A glutamine on a helix of the target, an SRPBCC family protein from Chloroflexota, offered a polar handle in a site otherwise rich in methionines and other nonpolar residues. The binder was a nanobody, numbered here sequentially along its chain. The structures and all effects on binding came from prediction, so they are plausible estimates rather than measurements.

Target sequence: MATLSGTTLINKPVDMVFSFITNAENHKAWQPMLKEAKVTPPGPIGVGSTYIYTTEVMGRRIETKMQVSRFEQNCLWAFKTIGVPQPVETVYAFQPEANATRLTITMEVPAGAYPAAAEAMIKQQMQKSLEDQGKQLKSILEK

Starting nanobody: DVQLVESGGGLVQPGGSLRLSCAASESYFKGYVMAWYRQGPGEQRELVAVINDKGDTAYADSVKGRFTISRDNAKNMVYLLMSNLRPEDTAVYYCNRPFGFPWGQGTQVTVSS

Predicted starting complex, target first:
Amino acid sequence: MATLSGTTLINKPVDMVFSFITNAENHKAWQPMLKEAKVTPPGPIGVGSTYIYTTEVMGRRIETKMQVSRFEQNCLWAFKTIGVPQPVETVYAFQPEANATRLTITMEVPAGAYPAAAEAMIKQQMQKSLEDQGKQLKSILEK
Amino acid sequence: DVQLVESGGGLVQPGGSLRLSCAASESYFKGYVMAWYRQGPGEQRELVAVINDKGDTAYADSVKGRFTISRDNAKNMVYLLMSNLRPEDTAVYYCNRPFGFPWGQGTQVTVSS
């Protein structure tokens, strides 16, 4: 099992950052491939809530479902892709620092998810992706 | 829209060769690690080869020595040259970034006598 994480300081209060990131209506703002993002069932987000992402690839609509696996208001939001053989958990951790938020995005990858020879290259790619996502969220939220 | 278009699959006899191609959008390709995956009937999708933007490569043990991944950064293309093909290489082949989303339709490779 490999654990990869990226950390970003966002100069906004934790409740604002958390509510923005967990609200499906905002997901297209930093994930431009999404045509639609919604959550089911409607109402407050909690463990078991399911985000449904719709993308288009060569004219075909593809749905991806991610189910909330851990949830602590203003502190932690974690999810796994469902309907796949080896779901990967992604964890967003929010730590208030004065009037700012330290956002840490962590992904755990099960052993055997990729060849051992590719490990360093895969970790590097994942680390870049986590850092890029943090930078995008910082840019959007601080506007 | 993201472009990920795999091509070059087909029916081939054991011991034969095929070259797969993947066309990707520049924004999805430039500067990223790219990979080939495959999914056989009733199996999970598995990574078989990976290449970074500098051309460094790595392979799954099952294909090492038989498959060669390459890329053309000017054309935003990734290739998989498959040699000495075996029936167990039969699968739908996909290209993507590791941990990338979404997936293309893939290209079918069938190895049978």
């Amino acid at each position: 099992m490999a654990t990869l994480s990226g950390t970003t300081l966002i100069n906004k209060p934790v409740d604002m950052v958390f509510s923005f990131i967990t609200n499906a209506e905002n997901h297209k703002a930093w994930q431009p491939m999404l045509k639609e993002a919604k959550v089911t069932p409607p109402g407050p987000i909690g463990v078991g809530s399911t985000y449904i992402y719709t993308t288009e690839v060569m004219g075909r609509r593809i749905e991806t479902k991610m189910q909330v696996s851990r949830f602590e208001q203003n502190c932690l939001w974690a999810f796994k892709t469902i309907g796949v053989p080896q779901p990967v958990e992604t964890v967003y951790a929010f730590q208030p620092e004065a009037n700012a938020t330290r956002l840490t995005i962590t992904m755990e990858v099960p052993a055997g998810a990729y060849p051992a020879a590719a490990e360093a290259m895969i970790k590097q790619q994942m680390q870049k992706s986590l850092e890029d996502q943090g930078k995008q969220l910082k840019s959007i939220l601080e506007k | 829209d993201v472009q990920l278009v795999e091509s070059g699959g087909g029916l081939v006899q054991p011991g034969g060769s095929l070259r797969l191609s993947c066309a990707a959008s520049e924004s999805y390709f430039k500067g990223y690690v790219m990979a080939w995956y495959r999914q056989g009937p009733g199996e999970q999708r598995e990574l078989v080869a990976v290449i970074n933007d500098k051309g460094d490569t790595a392979y799954a043990d099952s294909v090492k020595g038989r498959f060669t991944i390459s890329r053309d950064n000017a054309k935003n293309m990734v290739y998989l040259l498959m040699s000495n093909l075996r029936p167990e290489d039969t699968a739908v082949y996909y290209c993507n970034r590791p941990f990338g989303f979404p997936w293309g339709q893939g290209t079918q490779v069938t190895v049978s006598s």

That glutamine, Q125, formed a hydrogen bond with the backbone of the nanobody's V33 in CDR1. Nearby, CDR2 lay against the target's helical A117, A118 and M121. CDR3 reached from the target's I122 and M126 across to the strand residues T55, V57 and T64, while the nanobody's N-terminus met the target's M33. The starting design served as the first lead.

## Design 1: V33F/P102T

With V33F in CDR1 and P102T in CDR3, predicted binding was greatly reduced. The binder's V33 had rested against the target's M121 and Q125, and its P102 against T55 and V57. The edited nanobody could not be placed with confidence, so its contacts were unknown. A phenyl ring may have crowded the helix, or threonine may have loosened the loop, but the two effects could not be separated.

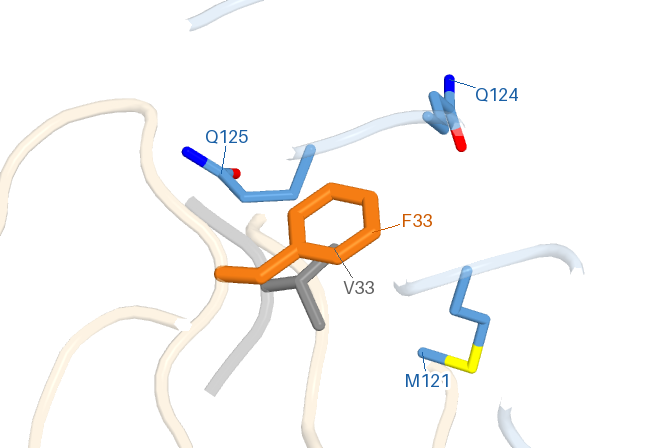
V33F beside the target's M121, Q124 and Q125, with the old side chain in gray, the new one in orange and target residues in blue. Throughout, dashed lines are the polar contacts of just the one model drawn; the text follows the consensus of the predictions, so the two can differ.

## Design 2: Y59I

The CDR2 edit Y59I left predicted binding essentially unchanged. The tyrosine had only grazed the target's P115 and A117, and isoleucine found no consistent partner. Elsewhere, the binder's F101 gained the target's L34 and its L47 lost P115. A ring at this peripheral position seemed dispensable, and the starting design remained the current lead.

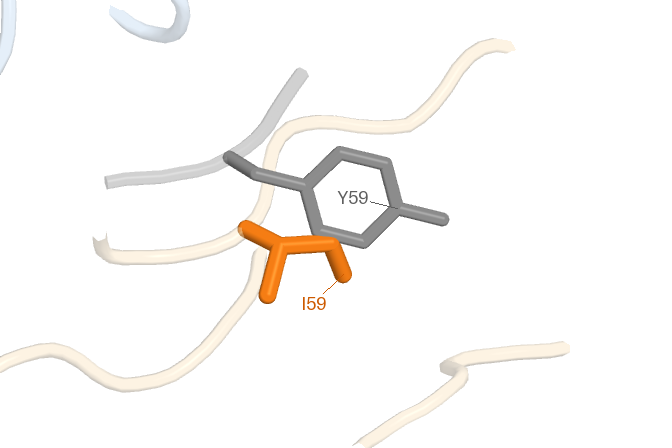
Y59I, with no target residue near enough to be shown.

## Design 3: Y32H/A58G

Y32H in CDR1 and A58G in CDR2 together made little difference to predicted affinity. Histidine kept the tyrosine's contact with the target's Q125, added a hydrogen bond to it and reached K128, while the binder's R97 also met Q125. Glycine, lacking alanine's methyl group, gave up the packing on the target's A117 and A118 and merely brushed A117 and M121. Gains and losses may have cancelled, and neither edit was kept.

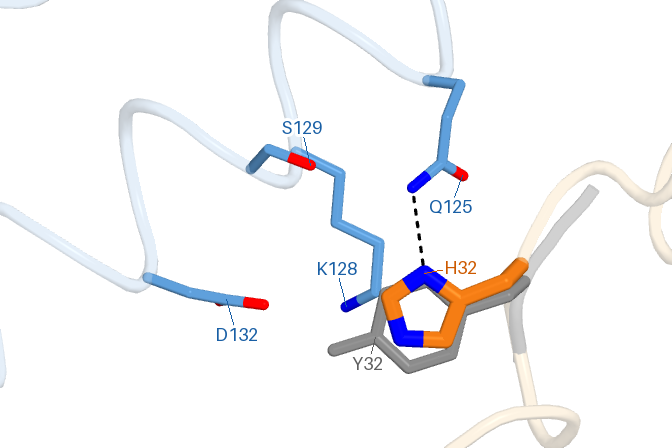
Y32H with the target's Q125, K128, S129 and D132.

## Design 4: Y59D/F101V

The design carrying Y59D and F101V was predicted to bind worse than the current lead. Aspartate, like the tyrosine before it, hardly touched the target. In CDR3, F101 had lain on the target's T55 and T64, whereas valine made no lasting contact, and the neighbouring P102 lost the target's V57. Valine was plausibly too short to reach the strands, although the new charge at position 59 could also have contributed.

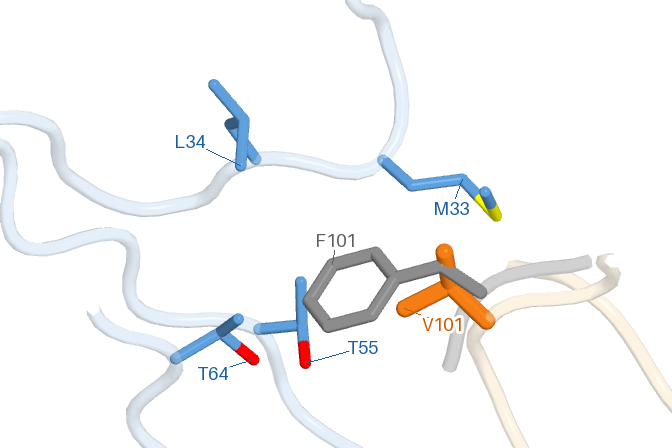
F101V with the target's M33, L34, T55 and T64.

## Design 5: Y32W/F101L

The modelled interface improved with Y32W/F101L. In CDR1, the larger tryptophan ring stayed on the target's Q125 and extended a turn along the helix to S129. Leucine, which is longer than valine, retained the target's T64 but not T55, and the binder's F99 lost I122. Broader coverage of the helix offered one explanation, though neither edit was tested alone. Both were carried forward in the new lead.

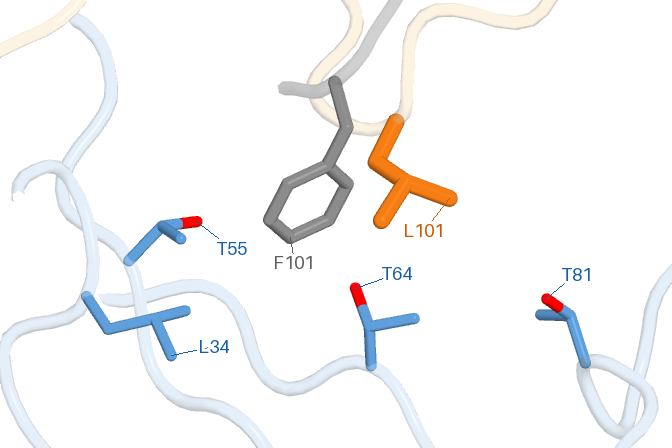
F101L with the target's L34, T55, T64 and T81.

## Design 6: P102L

Predicted binding stayed about level after P102L in CDR3. In the current lead, proline lay only on the target's V57, whereas leucine reached M33, L34, Y53 and T55. The binder's W32 also gained the target's K128 and D132, and the backbone of its G31 formed a hydrogen bond with K128. However, the framework lost contact with the target's M58 and P115, perhaps offsetting these gains. The edit was set aside.

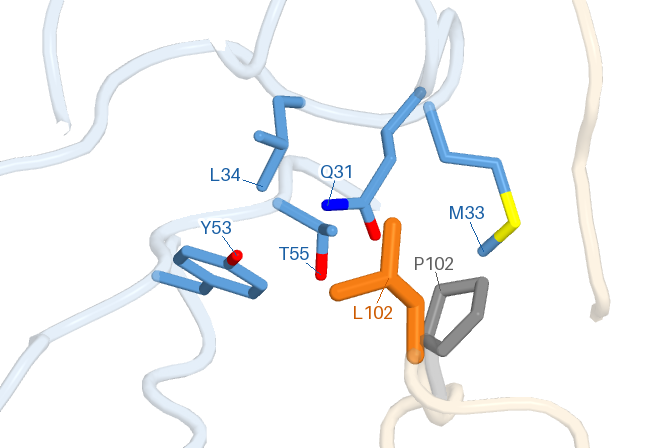
P102L with the target's Q31, M33, L34, Y53 and T55, the old binder being overlaid on the new pose.

## Design 7: Y28P/Y59F

Y28P/Y59F gave a much lower predicted affinity. Proline in CDR1 lost the hold that Y28 had on the target's M33, while F59 remained at the margin near P115. The binder's W32 lost the target's S129 and its F99 lost V88 and M107, although L47 gained Y114 and F99 regained I122. Proline may have both removed a useful ring and bent CDR1, but a cost from Y59F could not be excluded.

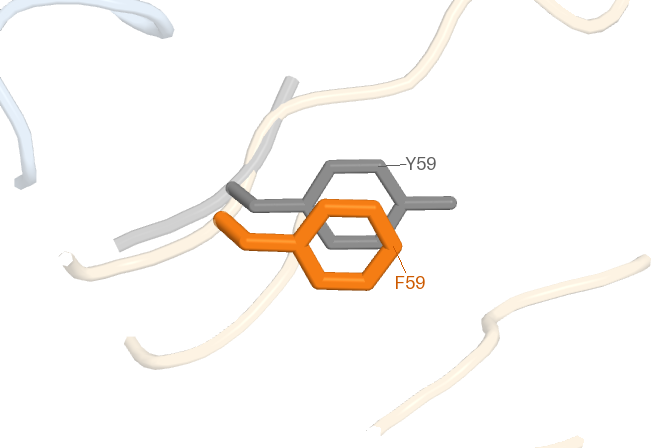
Y59F, with no target residue close enough to appear.

## Design 8: N52S

N52S in CDR2 had no appreciable effect on predicted binding. Serine lay against the target's M121 just as asparagine had, suggesting that either small polar side chain sufficed there. The current lead was retained.

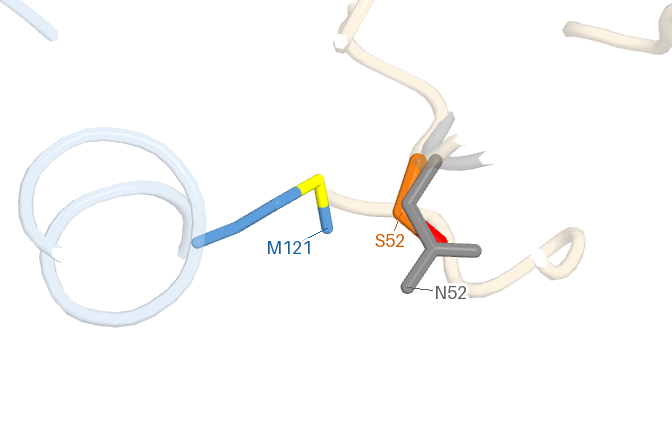
N52S beside the target's M121.

## Design 9: F99P/P102L

Predicted affinity was higher with F99P/P102L, both in CDR3. F99 had reached into a largely hydrophobic patch formed by the target's V88, M107, V109, A113, Y114 and M126. The compact proline kept only M107 and M126 and added S129, while L102 again traded the target's V57 for M33, L34, Y53 and T55. The pose shifted, bringing the binder's V2 and Y28 onto the target's P32 and its L4 onto M33, and taking its Q3 off M58.

Since P102L alone had been neutral, the gain appeared to need F99P, either by itself or in partnership with the leucine. A smaller, stiffer residue may have let the loop settle differently. This design became the current lead.

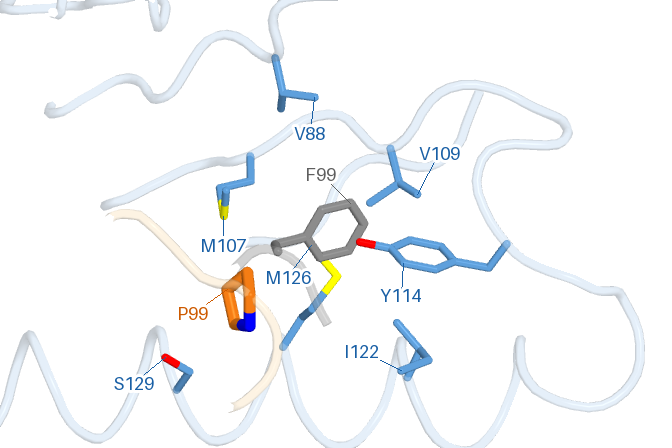
F99P with the target's V88, M107, V109, Y114, I122, M126 and S129.

## Design 10: P98W/L101I

The modelled interface deteriorated sharply with the CDR3 pair P98W/L101I. P98 had packed on the target's I122 and Q125, with a backbone hydrogen bond to the latter. Tryptophan met I122 and M126 but lost Q125. L101, by now seated on the target's Y53 and M66, gave way to an isoleucine that scarcely reached T64. The binder's new contacts with the target's P32 and M33 also disappeared. Either added bulk at 98 or branching near the backbone at 101 could have unseated the loop.

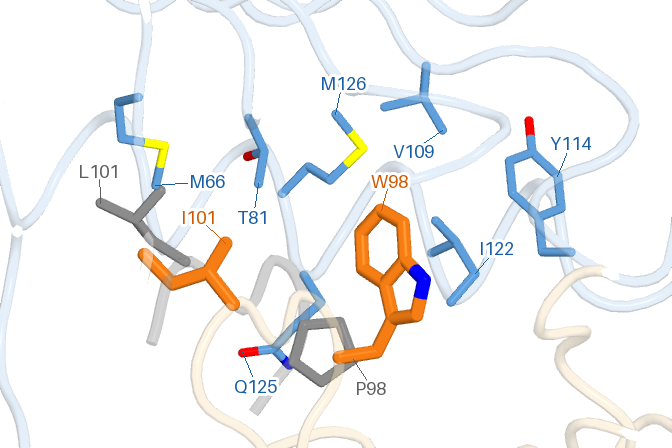
P98W/L101I with the target's M66, T81, V109, Y114, I122, Q125 and M126.

## Design 11: V50A

Predicted binding was improved by V50A in CDR2. Valine had pressed on the target's A118, M121 and I122, whereas alanine only skimmed the last two. Lost contacts did not in themselves explain a gain, but the smaller side chain may have relieved crowding against the helix. The edit was adopted into the current lead.

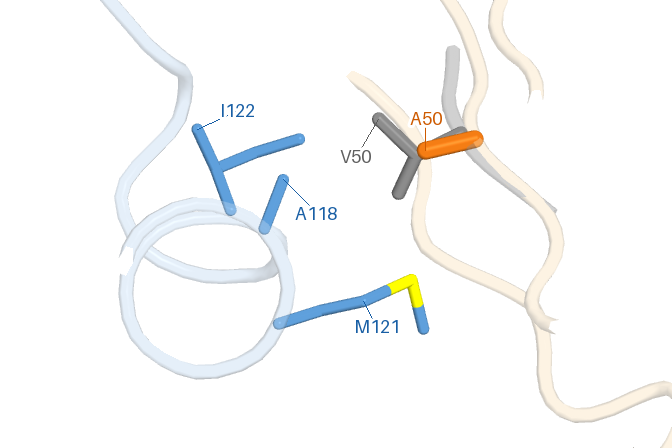
V50A with the target's A118, M121 and I122.

## Design 12: Y59F/L102I

With Y59F/L102I, the nanobody was predicted to bind far worse. F59 grazed the target's P115 and A117 as tyrosine had. Isoleucine kept the leucine's contacts with the target's M33, L34, Y53 and T55 but lost T64, and the binder's Q105 gained a hydrogen bond to the target's R60. Such modest changes did not account for so large a drop. Isoleucine's branching may have strained CDR3, but Y59F had now appeared in two poor designs and remained a possible cause.

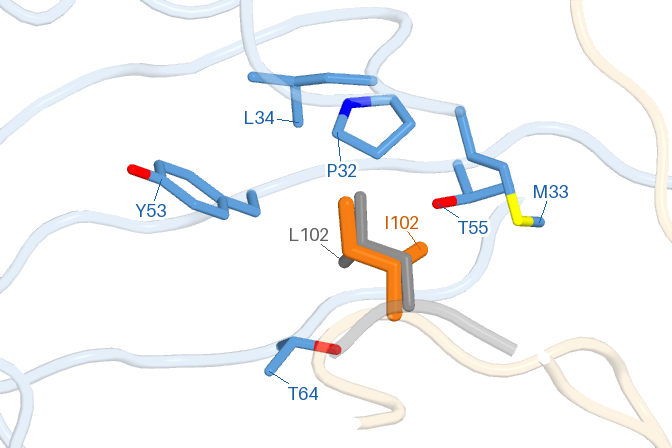
L102I with the target's P32, M33, L34, Y53, T55 and T64.

## Design 13: P98K

P98K alone lowered predicted affinity drastically. The CDR3 proline had rested on the target's I122, with its backbone hydrogen-bonded to Q125, and the lysine variant yielded no reliable pose. Lysine presumably removed a constraint on the loop while bringing a charge to a mostly nonpolar surface.

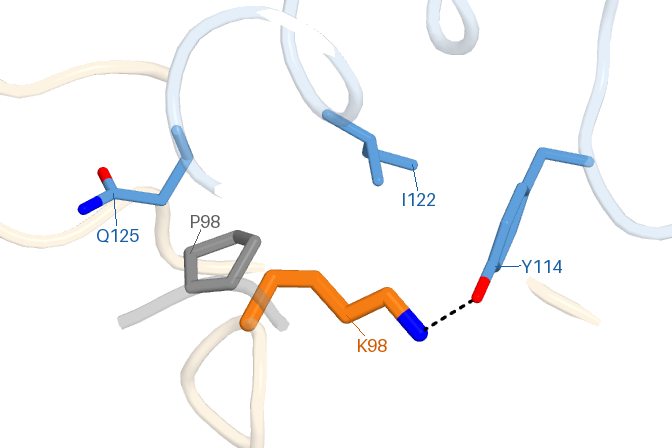
P98K with the target's Y114, I122 and Q125.

## Design 14: D56T

Predicted binding was much the same with D56T in CDR2. Threonine packed on the target's M121, which aspartate had hardly reached. An uncharged, methyl-bearing side chain is a reasonable neighbour for methionine, but it brought no clear benefit and was not kept.

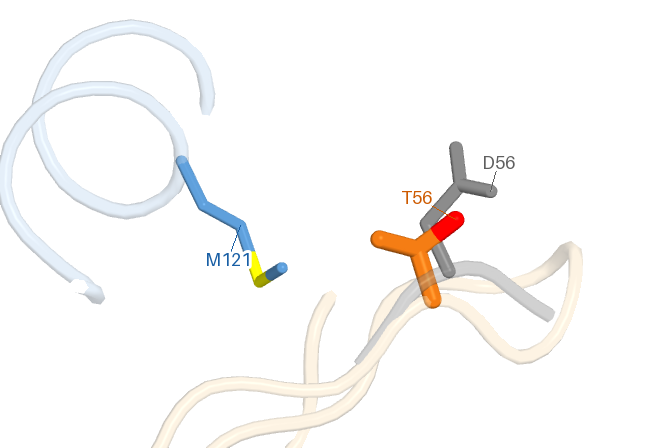
D56T beside the target's M121.

## Design 15: W32D/P98S

W32D/P98S caused a steep fall in predicted affinity. The binder's W32 had covered the target's Q125, K128, S129 and D132, whereas aspartate held only Q125, albeit with a hydrogen bond. S98 lost the proline's backbone bond to Q125 and only brushed the target's Y114, I122 and Q125. The binder's G31 lost its bond to K128 and its P99 lost M107, despite new contacts of P99 with the target's Q125 and V5 with M58. Either edit could have been responsible. Still, every design lacking P98 had fared badly, whether the replacement was large, charged or small, which suggested that proline's shape mattered.

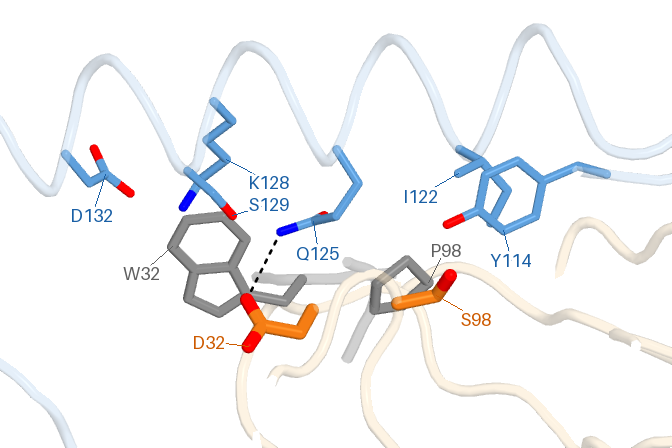
W32D/P98S with the target's Y114, I122, Q125, K128, S129 and D132.

## What the predictions favored

The best design overall was design 11, which carried Y32W/V50A/F99P/F101L/P102L. It had a confidently modelled interface and was predicted to bind far better than the starting nanobody.

Final nanobody: DVQLVESGGGLVQPGGSLRLSCAASESYFKGWVMAWYRQGPGEQRELVAAINDKGDTAYADSVKGRFTISRDNAKNMVYLLMSNLRPEDTAVYYCNRPPGLLWGQGTQVTVSS

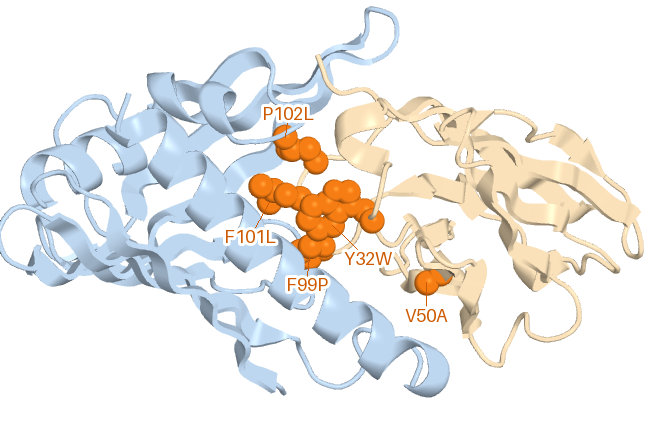
The final complex, with the target in pale blue, the binder in pale orange and side chains that differ from the start as orange spheres.

Along the target's helix, the predictions favored a broad aromatic side chain at binder position 32, covering Q125 through D132, and a small one at 50, facing M121 and I122. The binder's V33 and P98 held Q125 through their backbones, and P98 was the best-supported residue to preserve. Beside it, proline at 99 met the target's M107 and M126, and filling that patch with a large ring appeared unnecessary.

On the target's strands and adjoining loop, the favored design used leucine at binder position 101 for Y53 and M66, leucine at 102 for M33, L34, Y53, T55 and T64, and tyrosine at 28 for P32 and M33. Binder positions 52 and 56 accepted small polar alternatives without predicted gain.

The predictions argued most directly against lysine at binder position 98. More tentatively, because these edits came in pairs, they disfavored other replacements of P98, β-branched residues at 101 or 102, proline at 28, aspartate at 32, and phenylalanine at 33 or 59. Overall, they favored compact nonpolar side chains that fitted the target over those that simply touched more of it.